Side-chain swaps in a minibinder against UPF0122 protein DBY22_03915

The target was the UPF0122 protein DBY22_03915 from Bacillota.

Target sequence: MENSRFTRSMLLDFYGELLTDKQRECFDLHYNEDLSLAEIAEQLGVSRQGVWDNIRRAETAMEDIEAKTGLLRRFEENRRELESLLTRLEALTGMTQGEAQDAARAAAEEVRAIIARG

Starting binder sequence: RRRRRDESPEERELRRLFRRRRDYRRYRRYKYIVRVVDEDGFDDPELLRFVRRNRRKIREYRRRHR

Modelled complex:
């Protein structure tokens, strides 16, 4: 699984309900708000070790479920396919005129709306 | 640090808008999770508890937005 901040934020977006309130808060503050372990510890009134333990347990829990379900992987694959389709439709609008162009634009707008819904 | 009742009407409205967008995005995620797990037919107890929590969140969102 990718170790980017984006991937970590997406894991939280999908699997946040798997976590305790403290795990979710520590993970969110670290990966979405960019706080250091020391800053989180000060803000929450817990030790840095406690913050680290909450984050590590959150990662493990979310990664274990993702390995079973592939919910994030499937979502990202579908999004990439829709984005590729949108790119093709936009190219088609540039290659056509009249009714064909109008149809391509309408299709692009439909795909764009599907992507925006997330 | 500025207290909440000292914030401008514009700041308060922006905060409400961001919260609404976040809540709706999360609602879509809950629905997606429940749909995919139902389609695949998982029987893992931990996964089923996770799905139950997501179903509860769907109901809570719908109640607040009746």

All structures and binding outcomes here were predicted from models of the complex, and none was measured.

1. Carrying R26K, the binder was predicted to bind about as well as the starting design. Neither arginine nor lysine at this position in its second helix made a lasting contact with the target, which probably explains the tolerance. The binder's Val36 lost its packing against the target's Arg74 at no evident cost. The starting design remained the best design so far.

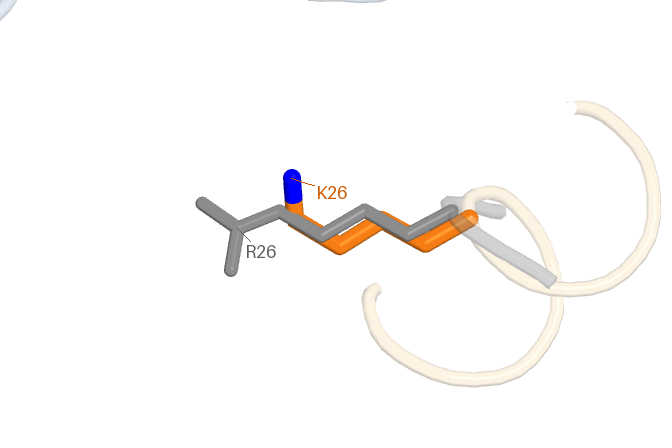
R26K, with no target residue near enough to draw; in the close-ups the old side chain is gray, the new one orange and target residues blue. These views use one predicted model apiece and draw its polar contacts as dashes; the description keeps to bonds found in a majority of the models.

2. The swap I33M, in the binder's second helix, greatly weakened predicted binding. Ile33 had rested against the target's Phe14 and Leu71, whereas methionine kept Leu71 but traded Phe14 for Tyr15. The neighboring binder residue, Tyr32, also lost its packing on Phe75 and its hydrogen bonds to the target backbone. A longer, more flexible side chain seemed to unsettle this hydrophobic patch, and the swap was dropped.

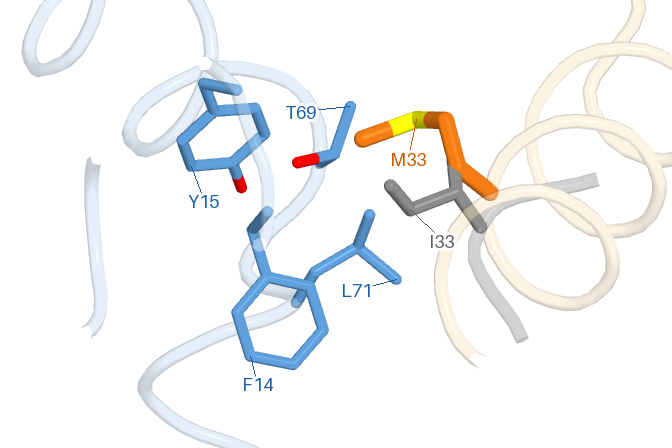
I33M with the target's Phe14, Tyr15, Thr69 and Leu71.

3. The pair D40N and L47D severely impaired computed binding, and the mutant had no reliable placement on the target. Asp40, in the binder's second helix, had formed a salt bridge with the target's Arg74, while Leu47, in the third, had lain against Thr69. One swap removed a paired charge and the other put a charge where a nonpolar side chain had packed. Either could have been responsible, and neither was kept.

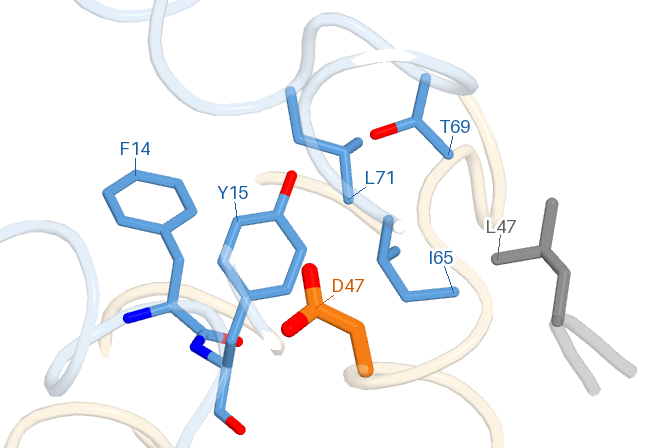
L47D, overlaid on the earlier design's pose, with the target's Phe14, Tyr15, Ile65, Thr69 and Leu71.

4. The binder was altered by Y32F and F50Y, and its modelled grip loosened sharply. Tyr32 had packed against the target's Phe14, Leu71 and Phe75 and hydrogen-bonded to the backbone of the latter two. Phenylalanine, lacking the hydroxyl, retained only Phe14. In the binder's third helix, Tyr50 gained a hydrogen bond to the Phe14 backbone and stayed against Tyr15 and Leu18, but left Glu17. The losses at position 32 offered a likely explanation, though the swaps were not separated. Both were discarded.

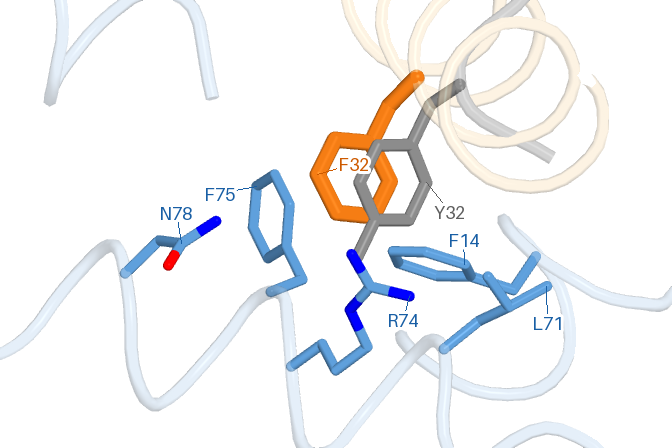
Y32F with the target's Phe14, Leu71, Arg74, Phe75 and Asn78.

5. With I33F, the binder fell far below the best design so far in predicted binding, and its position on the target became uncertain. Phenylalanine is hydrophobic like isoleucine, but its broad ring may not have fitted against the target's Phe14 and Leu71. Together with the methionine mutant, this suggested that the site needed a compact, branched shape. Ile33 stayed.

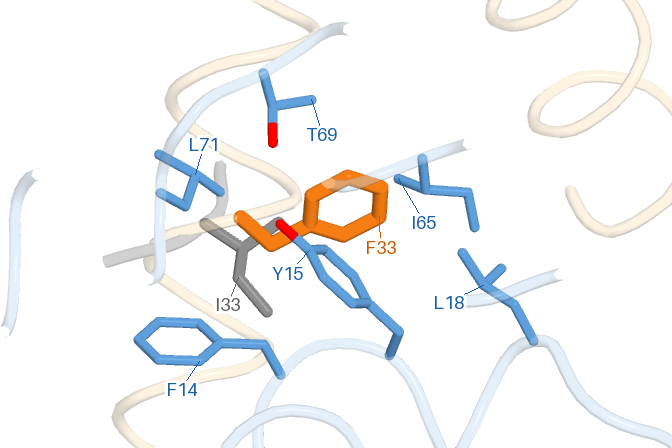
I33F with the target's Phe14, Tyr15, Leu18, Ile65, Thr69 and Leu71.

6. The single swap Y32S greatly weakened computed binding and left no dependable model of the complex. Serine keeps a hydroxyl, but it is presumably too short to reach where tyrosine did, and it has no ring to lay against the target's Phe14, Leu71 and Phe75. This mutant showed that Tyr32 mattered in its own right, and the tyrosine was retained.

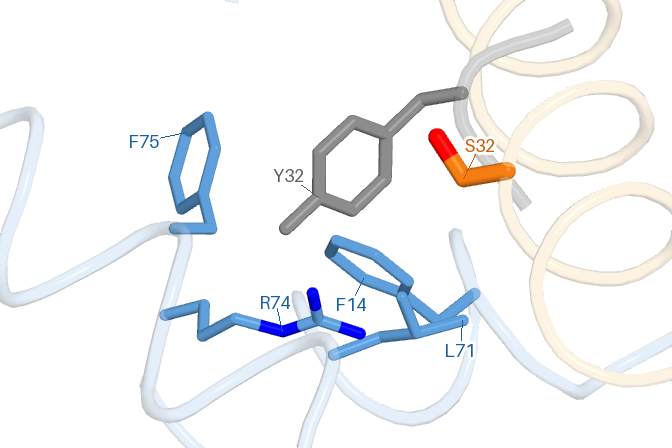
Y32S with the target's Phe14, Leu71, Arg74 and Phe75.

7. Together, Y30P and R53S badly impaired predicted binding, with no convincing docked arrangement. Both original binder residues had engaged the target's Glu17, Tyr30 by packing from the second helix and Arg53 by a hydrogen bond to its backbone from the third. Proline could have disrupted the helix, and serine probably lacked arginine's reach. Their shares in the loss were unknown, and both were dropped.

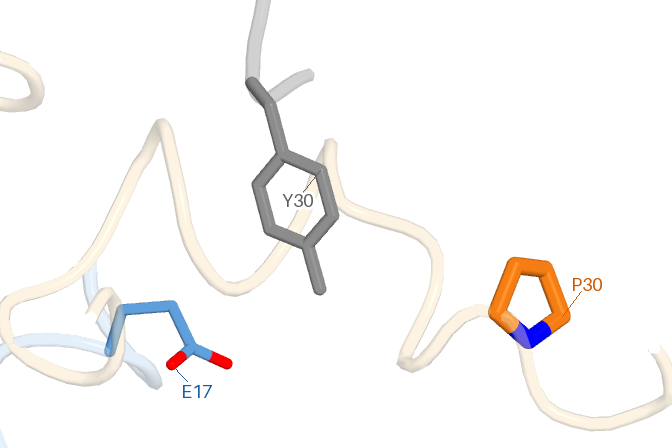
Y30P, overlaid on the earlier design's pose, with the target's Glu17.

8. The binder received R25Y and F50A, and its modelled hold became far weaker. Arg25, in its second helix, had formed a salt bridge with the target's Asp13, and Phe50 had covered Tyr15, Glu17 and Leu18. The mutant could not be placed with confidence, plausibly because it gave up both a charge pair and a large packing surface. It was set aside.

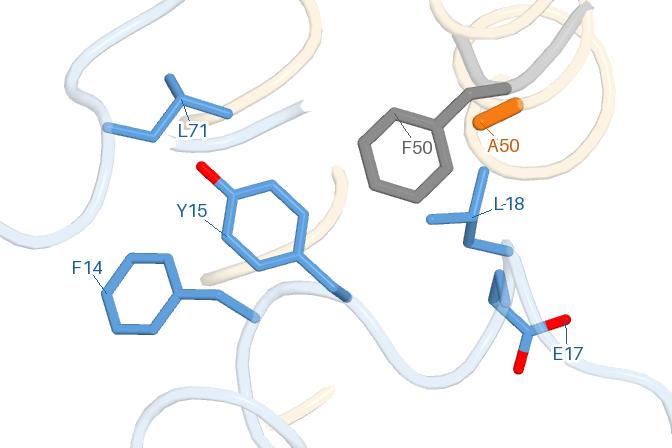
F50A, overlaid on the earlier design's pose, with the target's Phe14, Tyr15, Glu17, Leu18 and Leu71.

9. Carrying K57D, the binder was predicted to bind far less well than the best design so far, and it had no well-defined position on the target. Lys57, in its third helix, had lain against the target's Glu17. Aspartate shortened the side chain and reversed its charge beside that acidic residue, so repulsion was a likely cause. The swap was not kept.

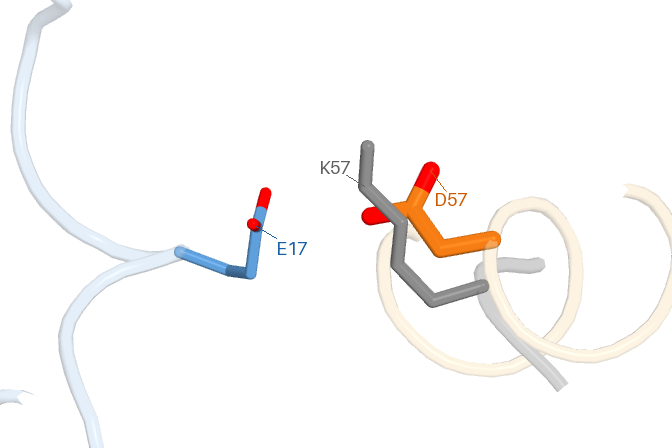
K57D with the target's Glu17.

10. The swaps Y32I and R53N greatly weakened computed binding. Isoleucine made no persistent contact where the binder's Tyr32 had met the target's Phe14, Leu71 and Phe75. Asn53 only grazed Glu17, without arginine's hydrogen bond to the backbone. A new salt bridge from the binder's Arg26 to the target's Asp13 did not compensate. Both replacements appeared too short for their partners, and both were discarded.

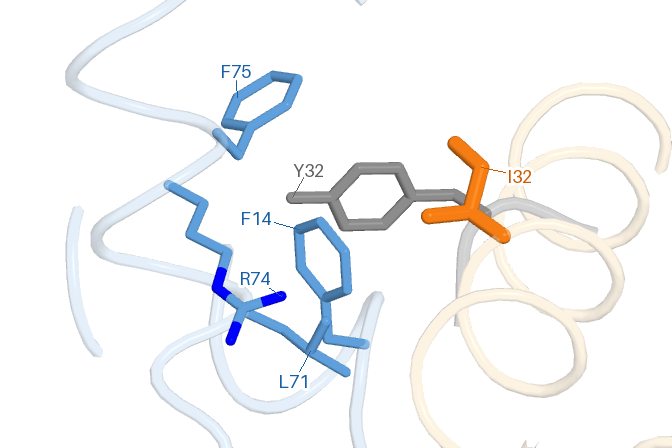
Y32I with the target's Phe14, Leu71, Arg74 and Phe75.

11. E46I with N54R, both in the binder's third helix, severely impaired predicted binding and left the docking unresolved. Glu46 had packed on the target's Ile65 and formed a salt bridge with Lys68, which isoleucine cannot do. Asn54 had only brushed Glu17. An arginine there might have suited the acidic neighbor, but any benefit was hidden in this pair. Neither swap was carried forward.

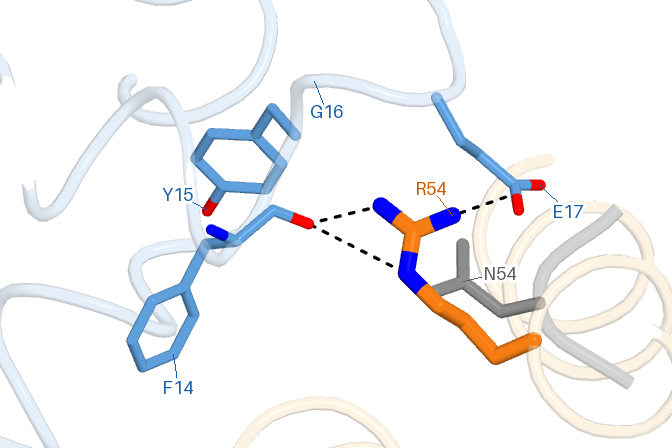
N54R with the target's Phe14, Tyr15, Gly16 and Glu17.

12. R28G and V36W were introduced into the binder's second helix, and its modelled grip loosened drastically, leaving no trustworthy pose. Arg28 had packed against the target's Arg117 and hydrogen-bonded to its backbone, while Val36 had sat against Leu71 and Arg74. Glycine removes the side chain and tends to destabilize helices, and tryptophan may have been too bulky for valine's place. Both were dropped.

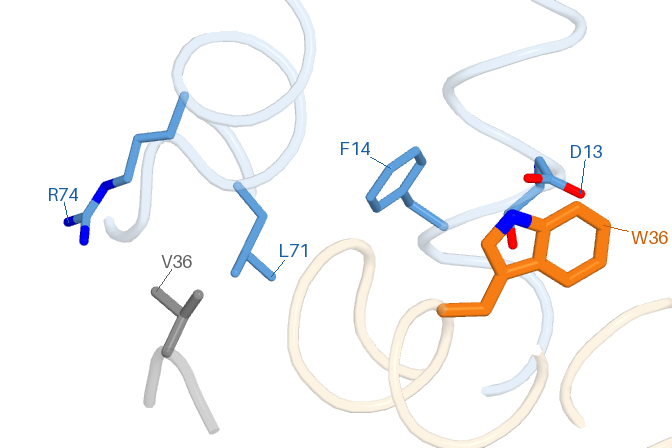
V36W, overlaid on the earlier design's pose, with the target's Asp13, Phe14, Leu71 and Arg74.

13. With R53K, the binder was essentially unchanged in predicted binding. Lysine packed against the target's Glu17 in place of arginine's hydrogen bond to the backbone. That bond therefore seemed dispensable, at least while a long, positive side chain stayed beside the glutamate. With no clear gain, the starting design remained the best design so far.

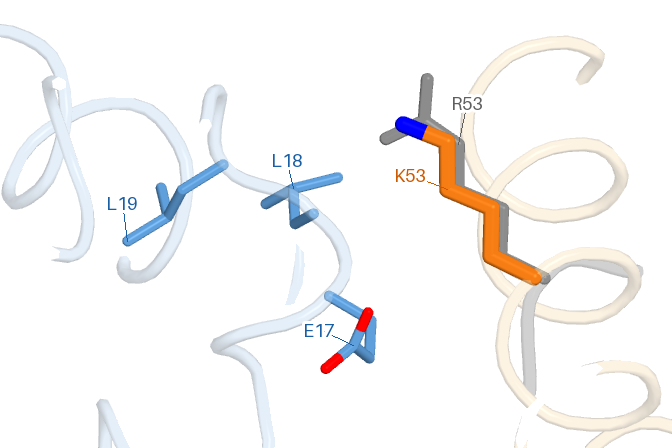
R53K with the target's Glu17, Leu18 and Leu19.

14. The combination of R25K and F50I greatly weakened computed binding, and the mutant found no credible seat on the target. Both swaps preserved the general chemistry of the binder residue. Lysine, however, may not have reproduced arginine's salt bridge with the target's Asp13, and isoleucine offered less surface than a phenyl ring to Tyr15, Glu17 and Leu18. Which mattered more was unclear, and neither was kept.

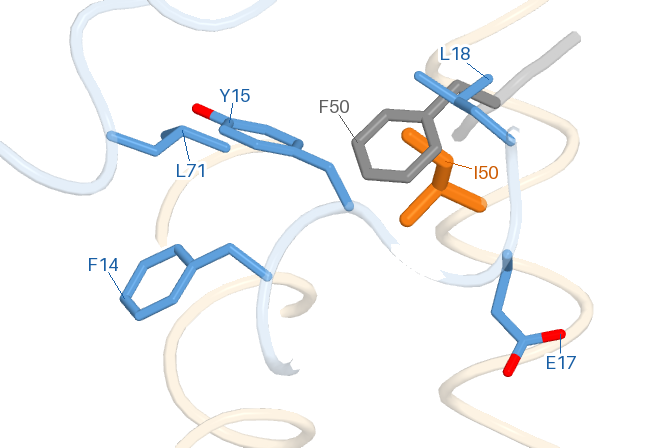
F50I with the target's Phe14, Tyr15, Glu17, Leu18 and Leu71.

15. The pair L47V and K57R, in the binder's third helix, improved predicted binding. Valine kept leucine's contact with the target's Thr69 and added Lys68, while the binder's Phe50 gained packing on Ile65. Arg57 lay against Glu17 as lysine had, but also formed a salt bridge, consistent with the charge preference suggested by K57D. Closer packing and better charge pairing could each have contributed. This mutant became the best design so far, and both swaps were carried forward.

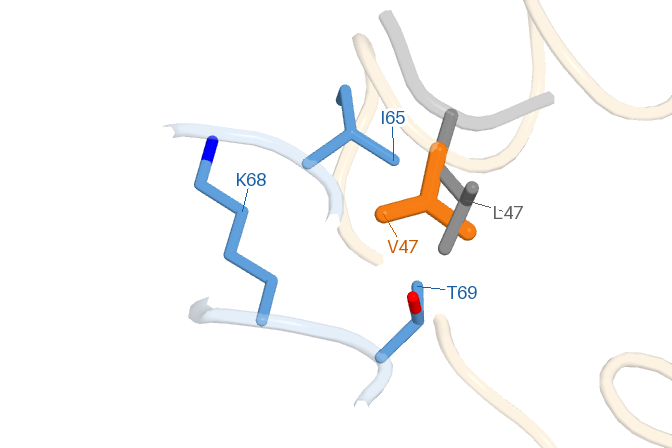
L47V with the target's Ile65, Lys68 and Thr69.

16. The binder was next altered by Y30I and V36L, and its modelled hold weakened sharply, with no reliable bound arrangement. In the best design so far, Tyr30 both packed on the target's Glu17 and hydrogen-bonded to it, a bond that an isoleucine side chain cannot make. Leucine added bulk at position 36 against Leu71 and Arg74, as tryptophan had earlier. Crowding was again plausible but not isolated, and both swaps were discarded.

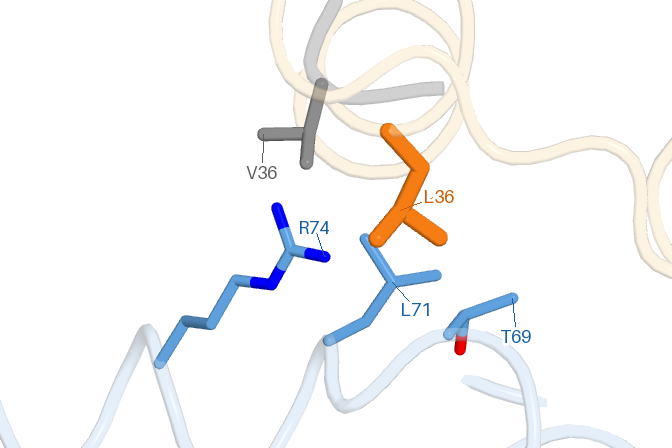
V36L, overlaid on the earlier design's pose, with the target's Thr69, Leu71 and Arg74.

17. Carrying D40L and E46V, the binder was far poorer in predicted binding than the best design so far and could not be positioned with any certainty. Its Asp40 and Glu46 had formed salt bridges with the target's Arg74 and Lys68, respectively. Hydrophobic replacements could not balance those positive charges, which probably accounted for the loss. The acidic residues stayed.

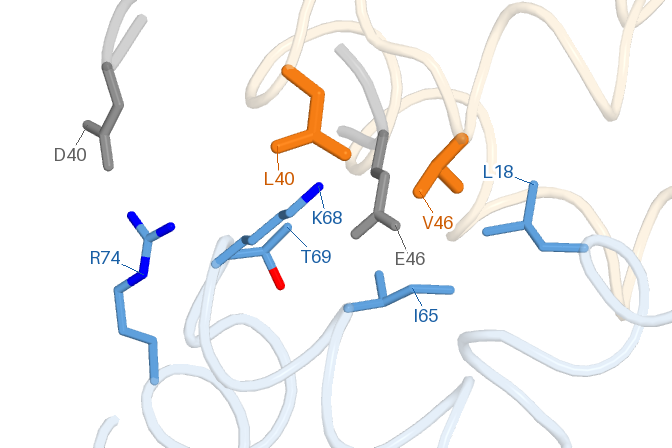
E46V and D40L with the target's Leu18, Ile65, Lys68, Thr69 and Arg74.

18. The swaps F18R and N54L strengthened computed binding. Position 18, in the binder's second helix, made no lasting target contact with either side chain. Leu54 packed against the target's Glu17, which asparagine had only skimmed, presumably using the glutamate's nonpolar stem. The binder's Arg26 gained a salt bridge to Asp13 as Arg29 lost its own and approached the target's like-charged Arg79, and Tyr30 lost its hydrogen bond to Glu17. Leu54 offered the more direct explanation, but an indirect effect of Arg18 could not be excluded. Both swaps entered the best design so far.

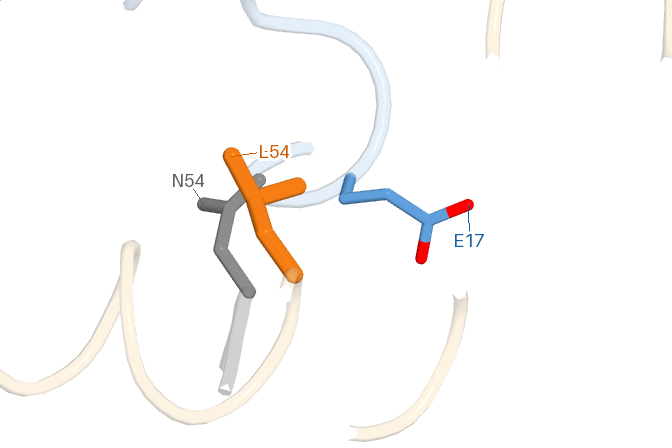
N54L with the target's Glu17.

19. The single swap V36S improved predicted binding over the best design so far and was kept. Serine stayed against the target's Leu71 but no longer packed on Arg74. Elsewhere, the binder's Tyr30 recovered its hydrogen bond to Glu17, and its Tyr32 and Val47 regained packing on Leu71 and Lys68, respectively. A smaller residue may have let the helix settle more comfortably, which would also fit the results with leucine and tryptophan, although the local contacts alone did not explain the gain.

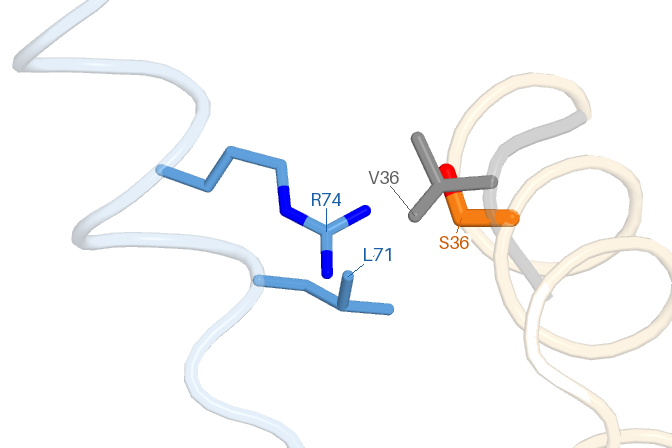
V36S with the target's Leu71 and Arg74.

The best design overall carried F18R, V36S, L47V, N54L and K57R. It was predicted to bind far better than the starting design, with a confidently modelled interface.

Final binder sequence: RRRRRDESPEERELRRLRRRRRDYRRYRRYKYIVRSVDEDGFDDPEVLRFVRRLRRRIREYRRRHR

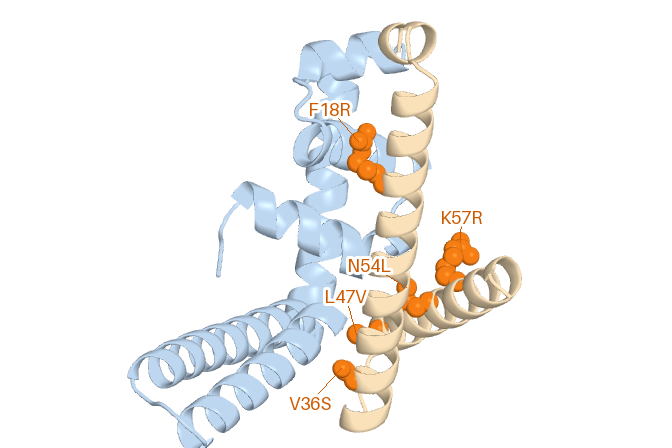
The whole final complex, with the target pale blue, the binder pale orange and the side chains that differ from the start as orange spheres.

For this target, the predictions favored a closely fitted hydrophobic center. On the binder, that meant tyrosine at 32 against the target's Phe14, Leu71 and Phe75, isoleucine at 33 against Phe14 and Leu71, and a small residue such as serine at 36. They also favored phenylalanine at 50, over Tyr15, Glu17, Leu18 and Ile65, and valine at 47, beside Lys68 and Thr69, although these positions were changed only in paired swaps.

Around that center, the preferred designs matched the target's charges. Binder arginines at 25 and 26 met Asp13, while Asp40 paired with Arg74, and Asp44 and Glu46 with Lys68. The target's Glu17 was surrounded by the binder's Tyr30, Leu54, Arg57 and a long basic residue at 53, and the binder's Arg28 held the backbone of Arg117.

The clearest things to avoid, each predicted from a single swap, were trimming Tyr32 to serine, replacing Ile33 with a longer or bulkier residue, and putting an acid at 57. Paired swaps also argued, less directly, against bulk at 36, a charge at 47, proline or glycine in the second helix, and loss of the acids at 40 and 46.